The target is a Rap1a immunity protein domain-containing protein from Pseudomonas.

Target sequence: MKPKILLAFVLVACCWGESAMAKGSQLLQQCQETLLIFDGGTSKHPADAARCLGTINGTVDGLDIANSFYSDQVKKDLPPVICWPDEAVTKDQSVRIIVKYLREHPEKLHMGNSLLITLALVSAFPCGKG

Starting antibody Fv, with heavy and light chains each numbered sequentially: VH: QVQLQESGPGLVKPSETLSLTCTVSGFAVQSRWHHWVRQAPGKGLEWLGVILHFRTTFYNTPFTSRLTISVDTSKNQFSLKLSSVTAADTAVYYCARAKNFIIDHWGQGTLVTVSS VL: EIVLTQSPDFQSVTPKEKVTITCRASQSIDDKLHWYQQKPDQSPKLLIKHASILQSGIPSRFSGSGSGTDFTLTINSLEAEDAATYYCQQYLFYQWTFGQGTKLEIK

Backbone model:
Amino acid sequence: MKPKILLAFVLVACCWGESAMAKGSQLLQQCQETLLIFDGGTSKHPADAARCLGTINGTVDGLDIANSFYSDQVKKDLPPVICWPDEAVTKDQSVRIIVKYLREHPEKLHMGNSLLITLALVSAFPCGKG
Amino acid sequence: QVQLQESGPGLVKPSETLSLTCTVSGFAVQSRWHHWVRQAPGKGLEWLGVILHFRTTFYNTPFTSRLTISVDTSKNQFSLKLSSVTAADTAVYYCARAKNFIIDHWGQGTLVTVSS
Amino acid sequence: EIVLTQSPDFQSVTPKEKVTITCRASQSIDDKLHWYQQKPDQSPKLLIKHASILQSGIPSRFSGSGSGTDFTLTINSLEAEDAATYYCQQYLFYQWTFGQGTKLEIK
């Protein structure tokens, strides 16, 4: 006979799940795995390395899409959020910029990933300011 | 000056993968959206797909299973791979740049012939 | 899927004439339509954006109008260098589609 008490514990445990994916502290950990690979090493957590790149790319493309929809609706060439330089910026460089920002701002690591990626890249590549 | 230049083999065998590269200059490849458009001999323009910064792609529906567009920021290039080609894929292939939803610059085009 | 149908497919025209090319969408696309010119053996060139806004550097004899499903490209005084194929193009729902083209030749 199966105890009814065991079923109750399983149901309660399922209700206490946390989202660990929204915080800057986890982004920093994931992107450090990406840098291990870029520096010629290996990562024991390749899924975390891929998650770092996926989150960065999704955030940047999301900003481009949002700017493009608004620009098209108002029929104006609105400035982008991130002003990329004329020289190519590599994935390696972008990850290093974000990791540097996160390391310099431990007081912000509780904040959301997309916000921190945006703040890091806007600080590095601002629009209209030399 | 903004410039786009297609490169790749002019002849591809049926069932193989067509692979083209577009080298851009006068701007950083990641700063704009990039399209591939083709034109069969004597026919109209056919949109293939677009790539946003590094990852997000939108493909013309019939091509979703065969088409891959990618970007290489270190070389200031973006690329096209079209798998399982047939004679129907013979065309001039254009790479293009867009500001938002507007394609504003085109490469010179390169003819790719699919033939045994 | 949105289909763009241009009319006419071909037109032979005399210099200085007014030329009208139409584009009809299979469903409403608001003003989300561009016009391109392709001269023989050349890449396409943007003429008109958002149905009616003239691209910088394009001669003022070109104009565009329409919204919804019916769009028109007008060349008020045709010049010899305007011999080309003209395409309308829409971009709704991240699907860029072209009309079949309208070829203009000079008599």
């Amino acid at each position: 006979m199966k105890p009814k008490i065991l079923l109750a514990f399983v149901l309660v445990a399922c209700c206490w799940g946390e989202s660990a994916m929204a915080k800057g502290s986890q982004l920093l950990q994931q992107c450090q795995e990406t840098l291990l690979i870029f520096d010629g090493g290996t990562s024991k957590h390749p899924a975390d390395a891929a998650r770092c790149l996926g989150t960065i790319n999704g955030t940047v493309d999301g900003l481009d899409i949002a700017n493009s929809f608004y620009s098209d609706q108002v029929k104006k060439d609105l400035p982008p959020v991130i002003c990329w330089p004329d020289e190519a910026v590599t994935k390696d460089q972008s990850v290093r910029i974000i990791v540097k920002y996160l390391r310099e701002h431990p007081e912000k690591l509780h904040m959301g990933n997309s916000l921190l990626i945006t703040l890091a890249l806007v600080s590095a590549f601002p629009c209209g300011k030399g | 000056q903004v410039q786009l230049q297609e490169s790749g083999p002019g002849l591809v065998k049926p069932s193989e993968t067509l692979s083209l590269t577009c080298t851009v200059s006068g701007f950083a490849v990641q700063s704009r959206w990039h399209h591939w458009v083709r034109q069969a001999p004597g026919k109209g323009l056919e949109w293939l797909g677009v790539i946003l910064h590094f990852r997000t792609t939108f493909y013309n529906t019939p091509f979703t299973s065969r088409l891959t567009i990618s970007v290489d920021t270190s070389k200031n290039q973006f690329s096209l791979k079209l798998s399982s080609v047939t004679a129907a894929d013979t065309a001039v292939y254009y790479c293009a740049r867009a500001k938002n939803f507007i394609i504003d610059h085109w490469g010179q085009g390169t003819l790719v012939t699919v033939s045994s | 899927e949105i289909v763009l149908t241009q009319s006419p497919d071909f037109q032979s025209v005399t210099p200085k004439e007014k030329v009208t090319i139409t584009c009809r969408a299979s469903q409403s696309i608001d003003d989300k339509l561009h016009w391109y010119q392709q001269k023989p053996d050349q890449s396409p060139k943007l003429l008109i954006k958002h149905a009616s806004i003239l691209q910088s550097g394009i001669p003022s004899r070109f104009s565009g109008s329409g919204s919804g499903t019916d769009f028109t490209l007008t060349i008020n005084s045709l010049e010899a260098e305007d011999a080309a194929t003209y395409y309308c193009q829409q971009y709704l729902f991240y699907q860029w589609t072209f009309g079949q083209g309208t070829k203009l030749e000079i008599k």

All structures and binding effects here come from computation, not measurement.

Heavy H53, in CDR-H2, only grazes target V60, D61 and D64. Would you expect H53L to loosen the binder's hold? No, the predicted hold tightens, and this variant becomes the running best. Leucine rests against target D64, which suggests that its shape fits this helix better than the histidine ring does.

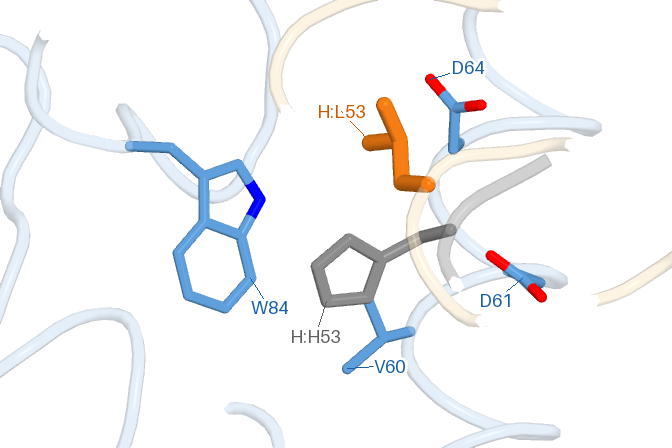
Heavy H53L, with the old side chain gray, the new one orange, and target V60, D61, D64 and W84 blue. Throughout, dashed lines are the polar contacts of just the one model drawn; the text goes by what most predictions agree on, which may be fewer bonds.

Heavy F54 nestles among target I56, N57, V60, W84 and S94, while light H50 lies against target D72 and K75. Is a variant with heavy F54M and light H50F a poorer binder than the running best? Yes, it is predicted to be far poorer. No reliable bound structure emerges, and neither change can be blamed alone.

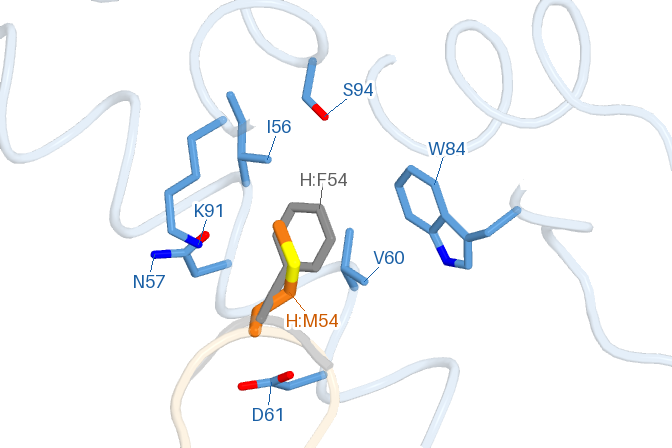
Heavy F54M among target I56, N57, V60 and W84.

Heavy F101, in CDR-H3, touches target S68 and D72, and light I53, in CDR-L2, touches target K75. Does combining heavy F101L with light I53Y give tighter binding than the running best? No, modelled binding is about as tight, and neither change is kept. Both new side chains keep the same partners, which may explain the tolerance.

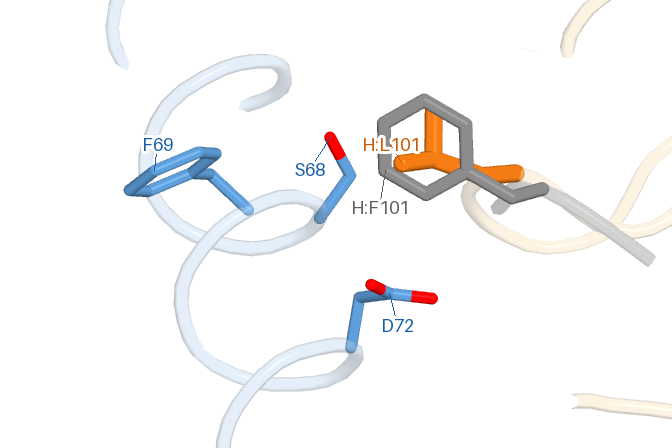
Heavy F101L beside target S68, F69 and D72.

Light H50, in CDR-L2, meets both acidic D72 and basic K75 on the target. Is H50E a favourable change? No, it is computed to be strongly unfavourable. The complex cannot be modelled with confidence, but repulsion from target D72 plausibly outweighs any attraction to the lysine.

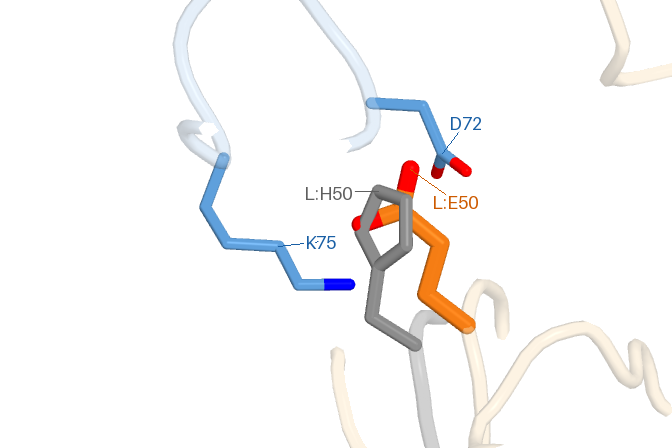
Light H50E with target D72 and K75.

Is heavy F101L alone, replacing the ring that lies against target S68 and D72, likely to hurt the interaction? No, predicted binding stays about the same, and the running best stands. Leucine preserves both contacts, so an aromatic ring seems unnecessary here.

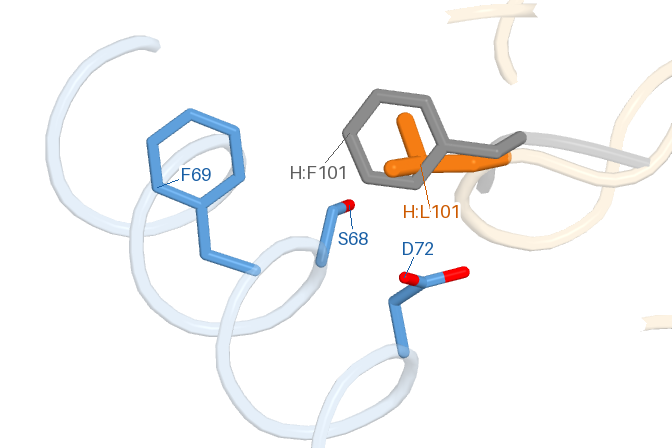
Heavy F101L near target S68, F69 and D72.

What is your verdict on heavy F101K, at that same contact with target S68 and D72: help, hindrance or neither? A large hindrance, by prediction. There is no dependable structure to inspect. Since phenylalanine and leucine both serve, the site probably needs a nonpolar side chain, despite the nearby acid.

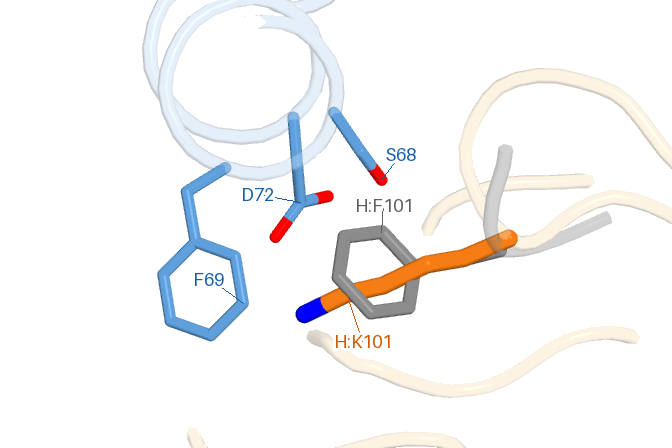
Heavy F101K alongside target S68, F69 and D72.

Light Y94, in CDR-L3, makes only glancing contact with target I65. Would you expect Y94F to loosen the hold? No, it tightens in the model, and the change joins heavy H53L in the running best. Phenylalanine settles against target I65 and F69. Removing the hydroxyl probably lets the ring sit more comfortably on this hydrophobic patch.

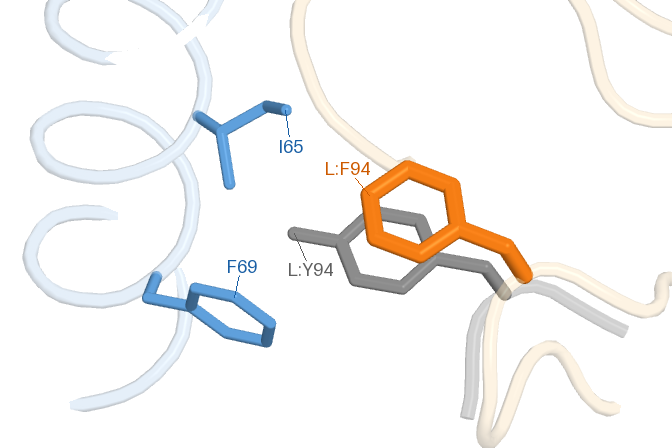
Light Y94F beside target I65 and F69.

In the running best, heavy F54 contacts target I56, N57, V60, W84 and K91. Is the F54S variant a poorer binder? Yes, it is predicted to be poorer. Serine hydrogen-bonds to target D61 and the backbone of target N57, but no longer reaches target I56 or W84. Heavy L53 and T56 also lose their backbone bonds to target D61. The new polar contacts apparently cannot replace the ring's packing.

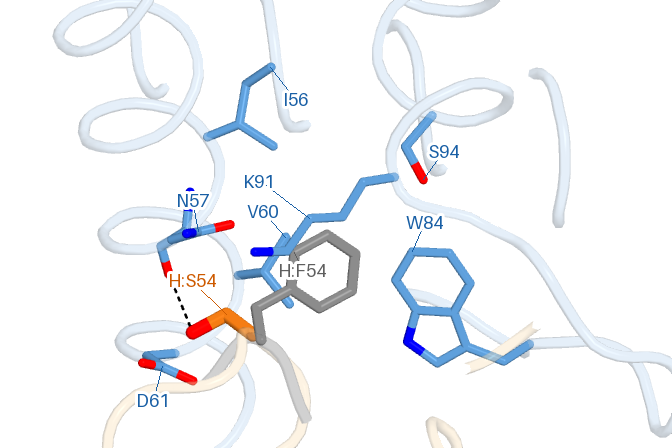
Heavy F54S with target N57, V60, D61 and W84.

Heavy Q30, in CDR-H1, leans on target V89, and heavy R55 presses against target K91, a fellow positive charge. Does the variant with Q30N and R55G bind more tightly than the running best? Yes, far more tightly by prediction, and both changes are carried forward. Asparagine hydrogen-bonds to the backbone of target V89, while the glycine backbone bonds to target D61. The new bonds and the relief of repulsion may all contribute, but this trial cannot divide the credit.

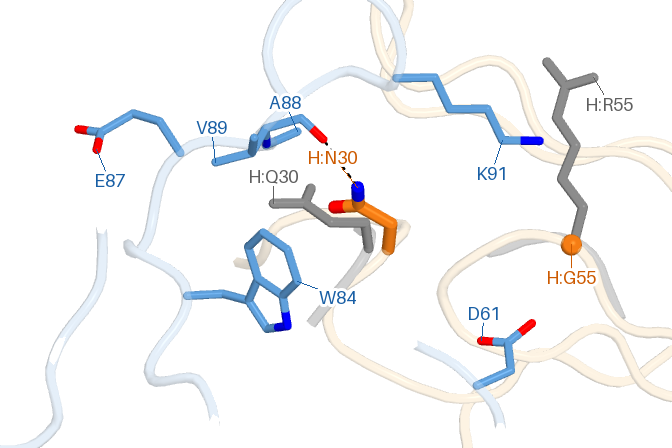
Heavy Q30N and R55G near target D61, V89 and K91.

Light D31, in CDR-L1, forms a salt bridge with target K75. Is D31E favourable for binding? It is computed to be neutral and is not kept. Glutamate retains the bridge and adds packing against the lysine, so either length of acid seems to fit.

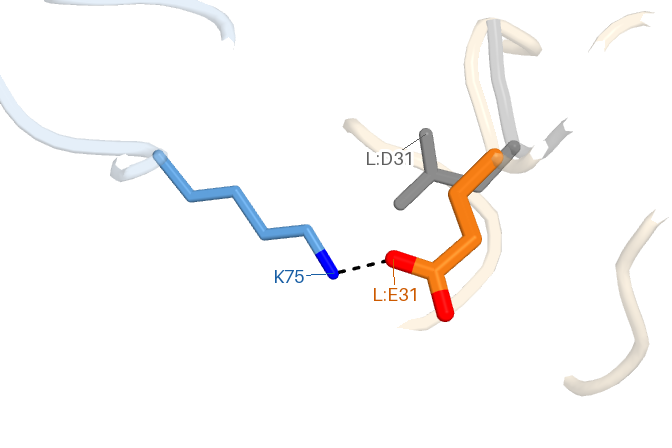
Light D31E next to target K75.

Heavy F54 now sits among target I56, N57, V60, W84 and S94. Is F54N likely to hurt the interaction? Yes, the predicted damage is large. Asparagine engages only target D61, and heavy L53 and G55 lose their backbone bonds to that residue. As with serine, a smaller polar group seems unable to fill the site and support the loop around it.

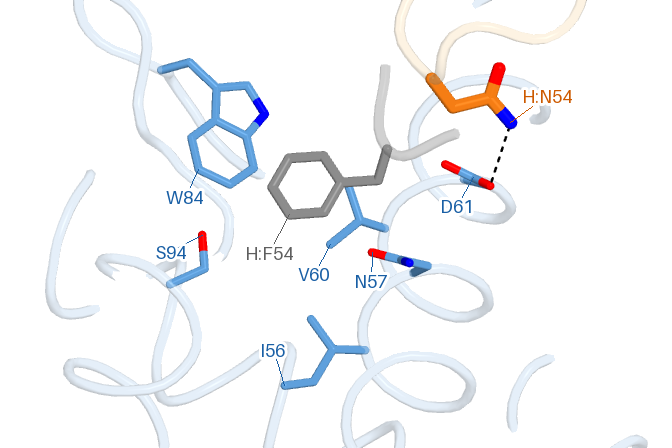
Heavy F54N among target I56, V60, D61 and W84.

Heavy A28 touches A88 in a target loop. Would you call heavy A28I a help, a hindrance or neither? Neither, according to the prediction, so alanine stays. Isoleucine spreads across target D86, E87 and A88, while heavy F54 loses contact with target S94. Extra nonpolar bulk may earn little on such an acidic stretch.

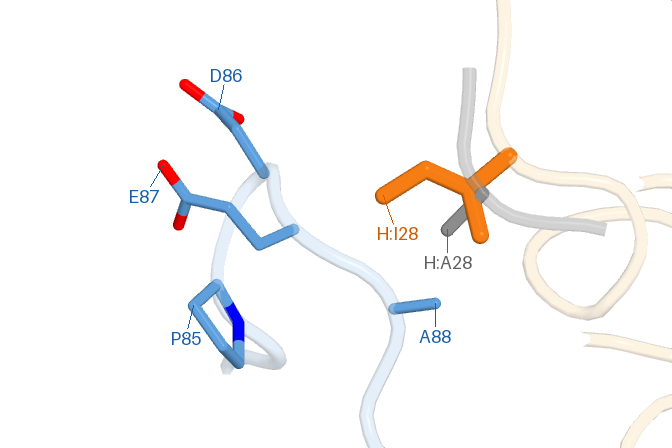
Heavy A28I beside target D86, E87 and A88.

Light H50 rests on target K75 in the running best. Would you expect H50N to loosen the hold? No, the modelled hold is essentially unchanged, and histidine is retained. Asparagine keeps that contact and hydrogen-bonds to target D72, though light K32 now lies near the like charge of target K75. Compared with glutamate, this suggests that the site accepts polarity but resists negative charge.

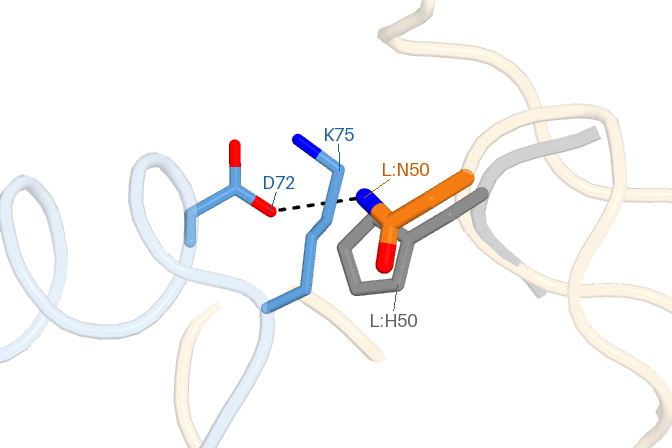
Light H50N with target D72 and K75.

Heavy L53 lies against target D64 and bonds through its backbone to target D61. Is the L53F variant a poorer binder than the running best? Yes, a poorer one by computation. Both contacts survive, so they do not explain the loss. With histidine also trailing leucine, rings may simply fit less well here.

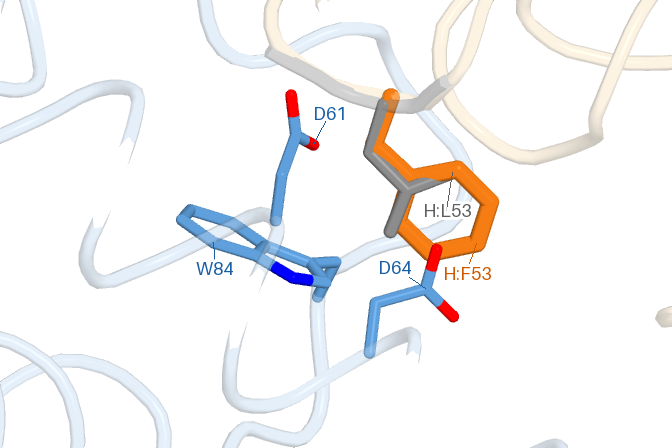
Heavy L53F near target D61, D64 and W84.

Consider again the salt bridge from light D31 to target K75. Does the D31Q variant bind more tightly than the running best? No, it is predicted to bind about as tightly, and aspartate stays. Glutamine lies along the lysine and hydrogen-bonds to it, so a neutral polar partner appears sufficient.

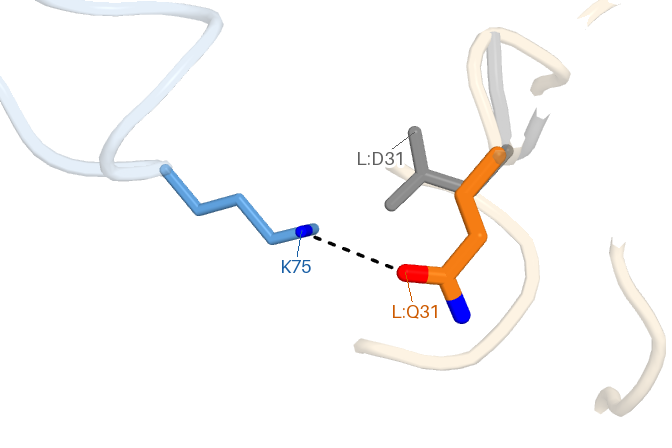
Light D31Q next to target K75.

Heavy L53 touches target D64, and both it and heavy T56 hydrogen-bond to target D61. Is L53E together with T56W favourable? No, the pair is predicted to be very unfavourable. Glutamate brings a negative charge close to target D64, tryptophan merely touches target D61, and both positions lose their hydrogen bonds. Repulsion, crowding or both could be responsible.

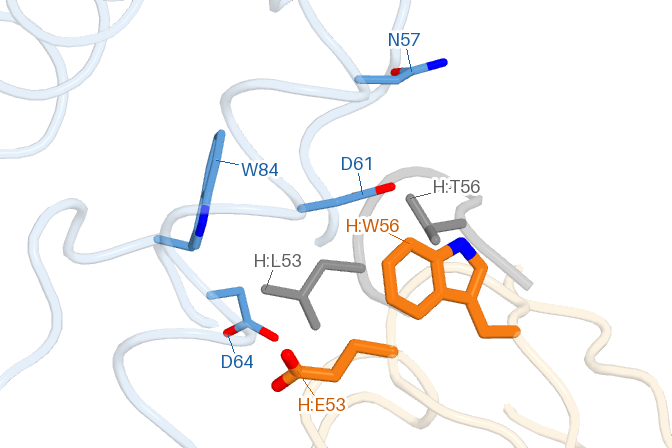
Heavy L53E and T56W with target N57, D61, D64 and W84.

Heavy N30 bonds to the backbone of target V89, and the backbone of heavy G55 bonds to target D61. Are N30R and G55Y together likely to hurt the interaction? Yes, computed binding is far weaker. Arginine only brushes target W84, A88 and V89, and tyrosine leans on target K91. Losing both hydrogen bonds is a likely cause, though the share of each change is unknown.

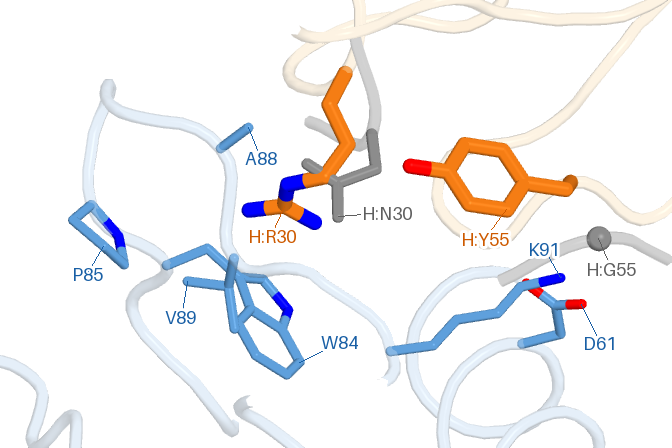
Heavy N30R and G55Y near target D61, W84, V89 and K91.

The best design overall carries heavy Q30N, H53L and R55G with light Y94F. It is predicted to bind far better than the start, through a confidently modelled interface.

Its sequence: VH: QVQLQESGPGLVKPSETLSLTCTVSGFAVNSRWHHWVRQAPGKGLEWLGVILLFGTTFYNTPFTSRLTISVDTSKNQFSLKLSSVTAADTAVYYCARAKNFIIDHWGQGTLVTVSS VL: EIVLTQSPDFQSVTPKEKVTITCRASQSIDDKLHWYQQKPDQSPKLLIKHASILQSGIPSRFSGSGSGTDFTLTINSLEAEDAATYYCQQYLFFQWTFGQGTKLEIK

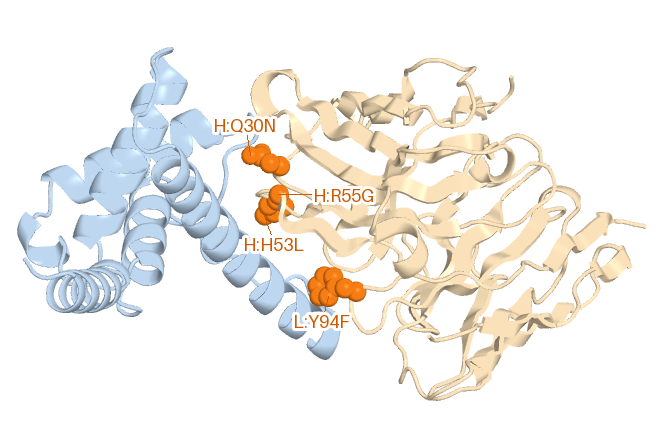
The whole final complex, with the target pale blue, the binder pale orange and side chains that differ from the start as orange spheres.

What, then, does this target want from a binder? The predictions favour a heavy CDR-H2 whose backbone, from positions 53 to 56, hydrogen-bonds to target D61. Within it they favour leucine at 53 against target D64, and a large hydrophobic ring at 54 among target I56, V60 and W84. Heavy T56 supplies a side-chain bond to target D61. Tiny heavy G55 and short, polar heavy N30, which reaches the backbone of target V89, are favoured as a pair.

Farther along the target helix, the predictions favour nonpolar side chains: phenylalanine at light 94, and phenylalanine or leucine at heavy 101. There is more freedom near target K75, where light 31 accepts aspartate, glutamate or glutamine and light 50 accepts histidine or asparagine.

The predictions argue against small polar residues at heavy 54, rings at heavy 53, lysine at heavy 101 and glutamate at light 50. Less certainly, because the changes come in pairs, they also disfavour an acid at heavy 53, arginine at heavy 30 and bulk at heavy 55 or 56.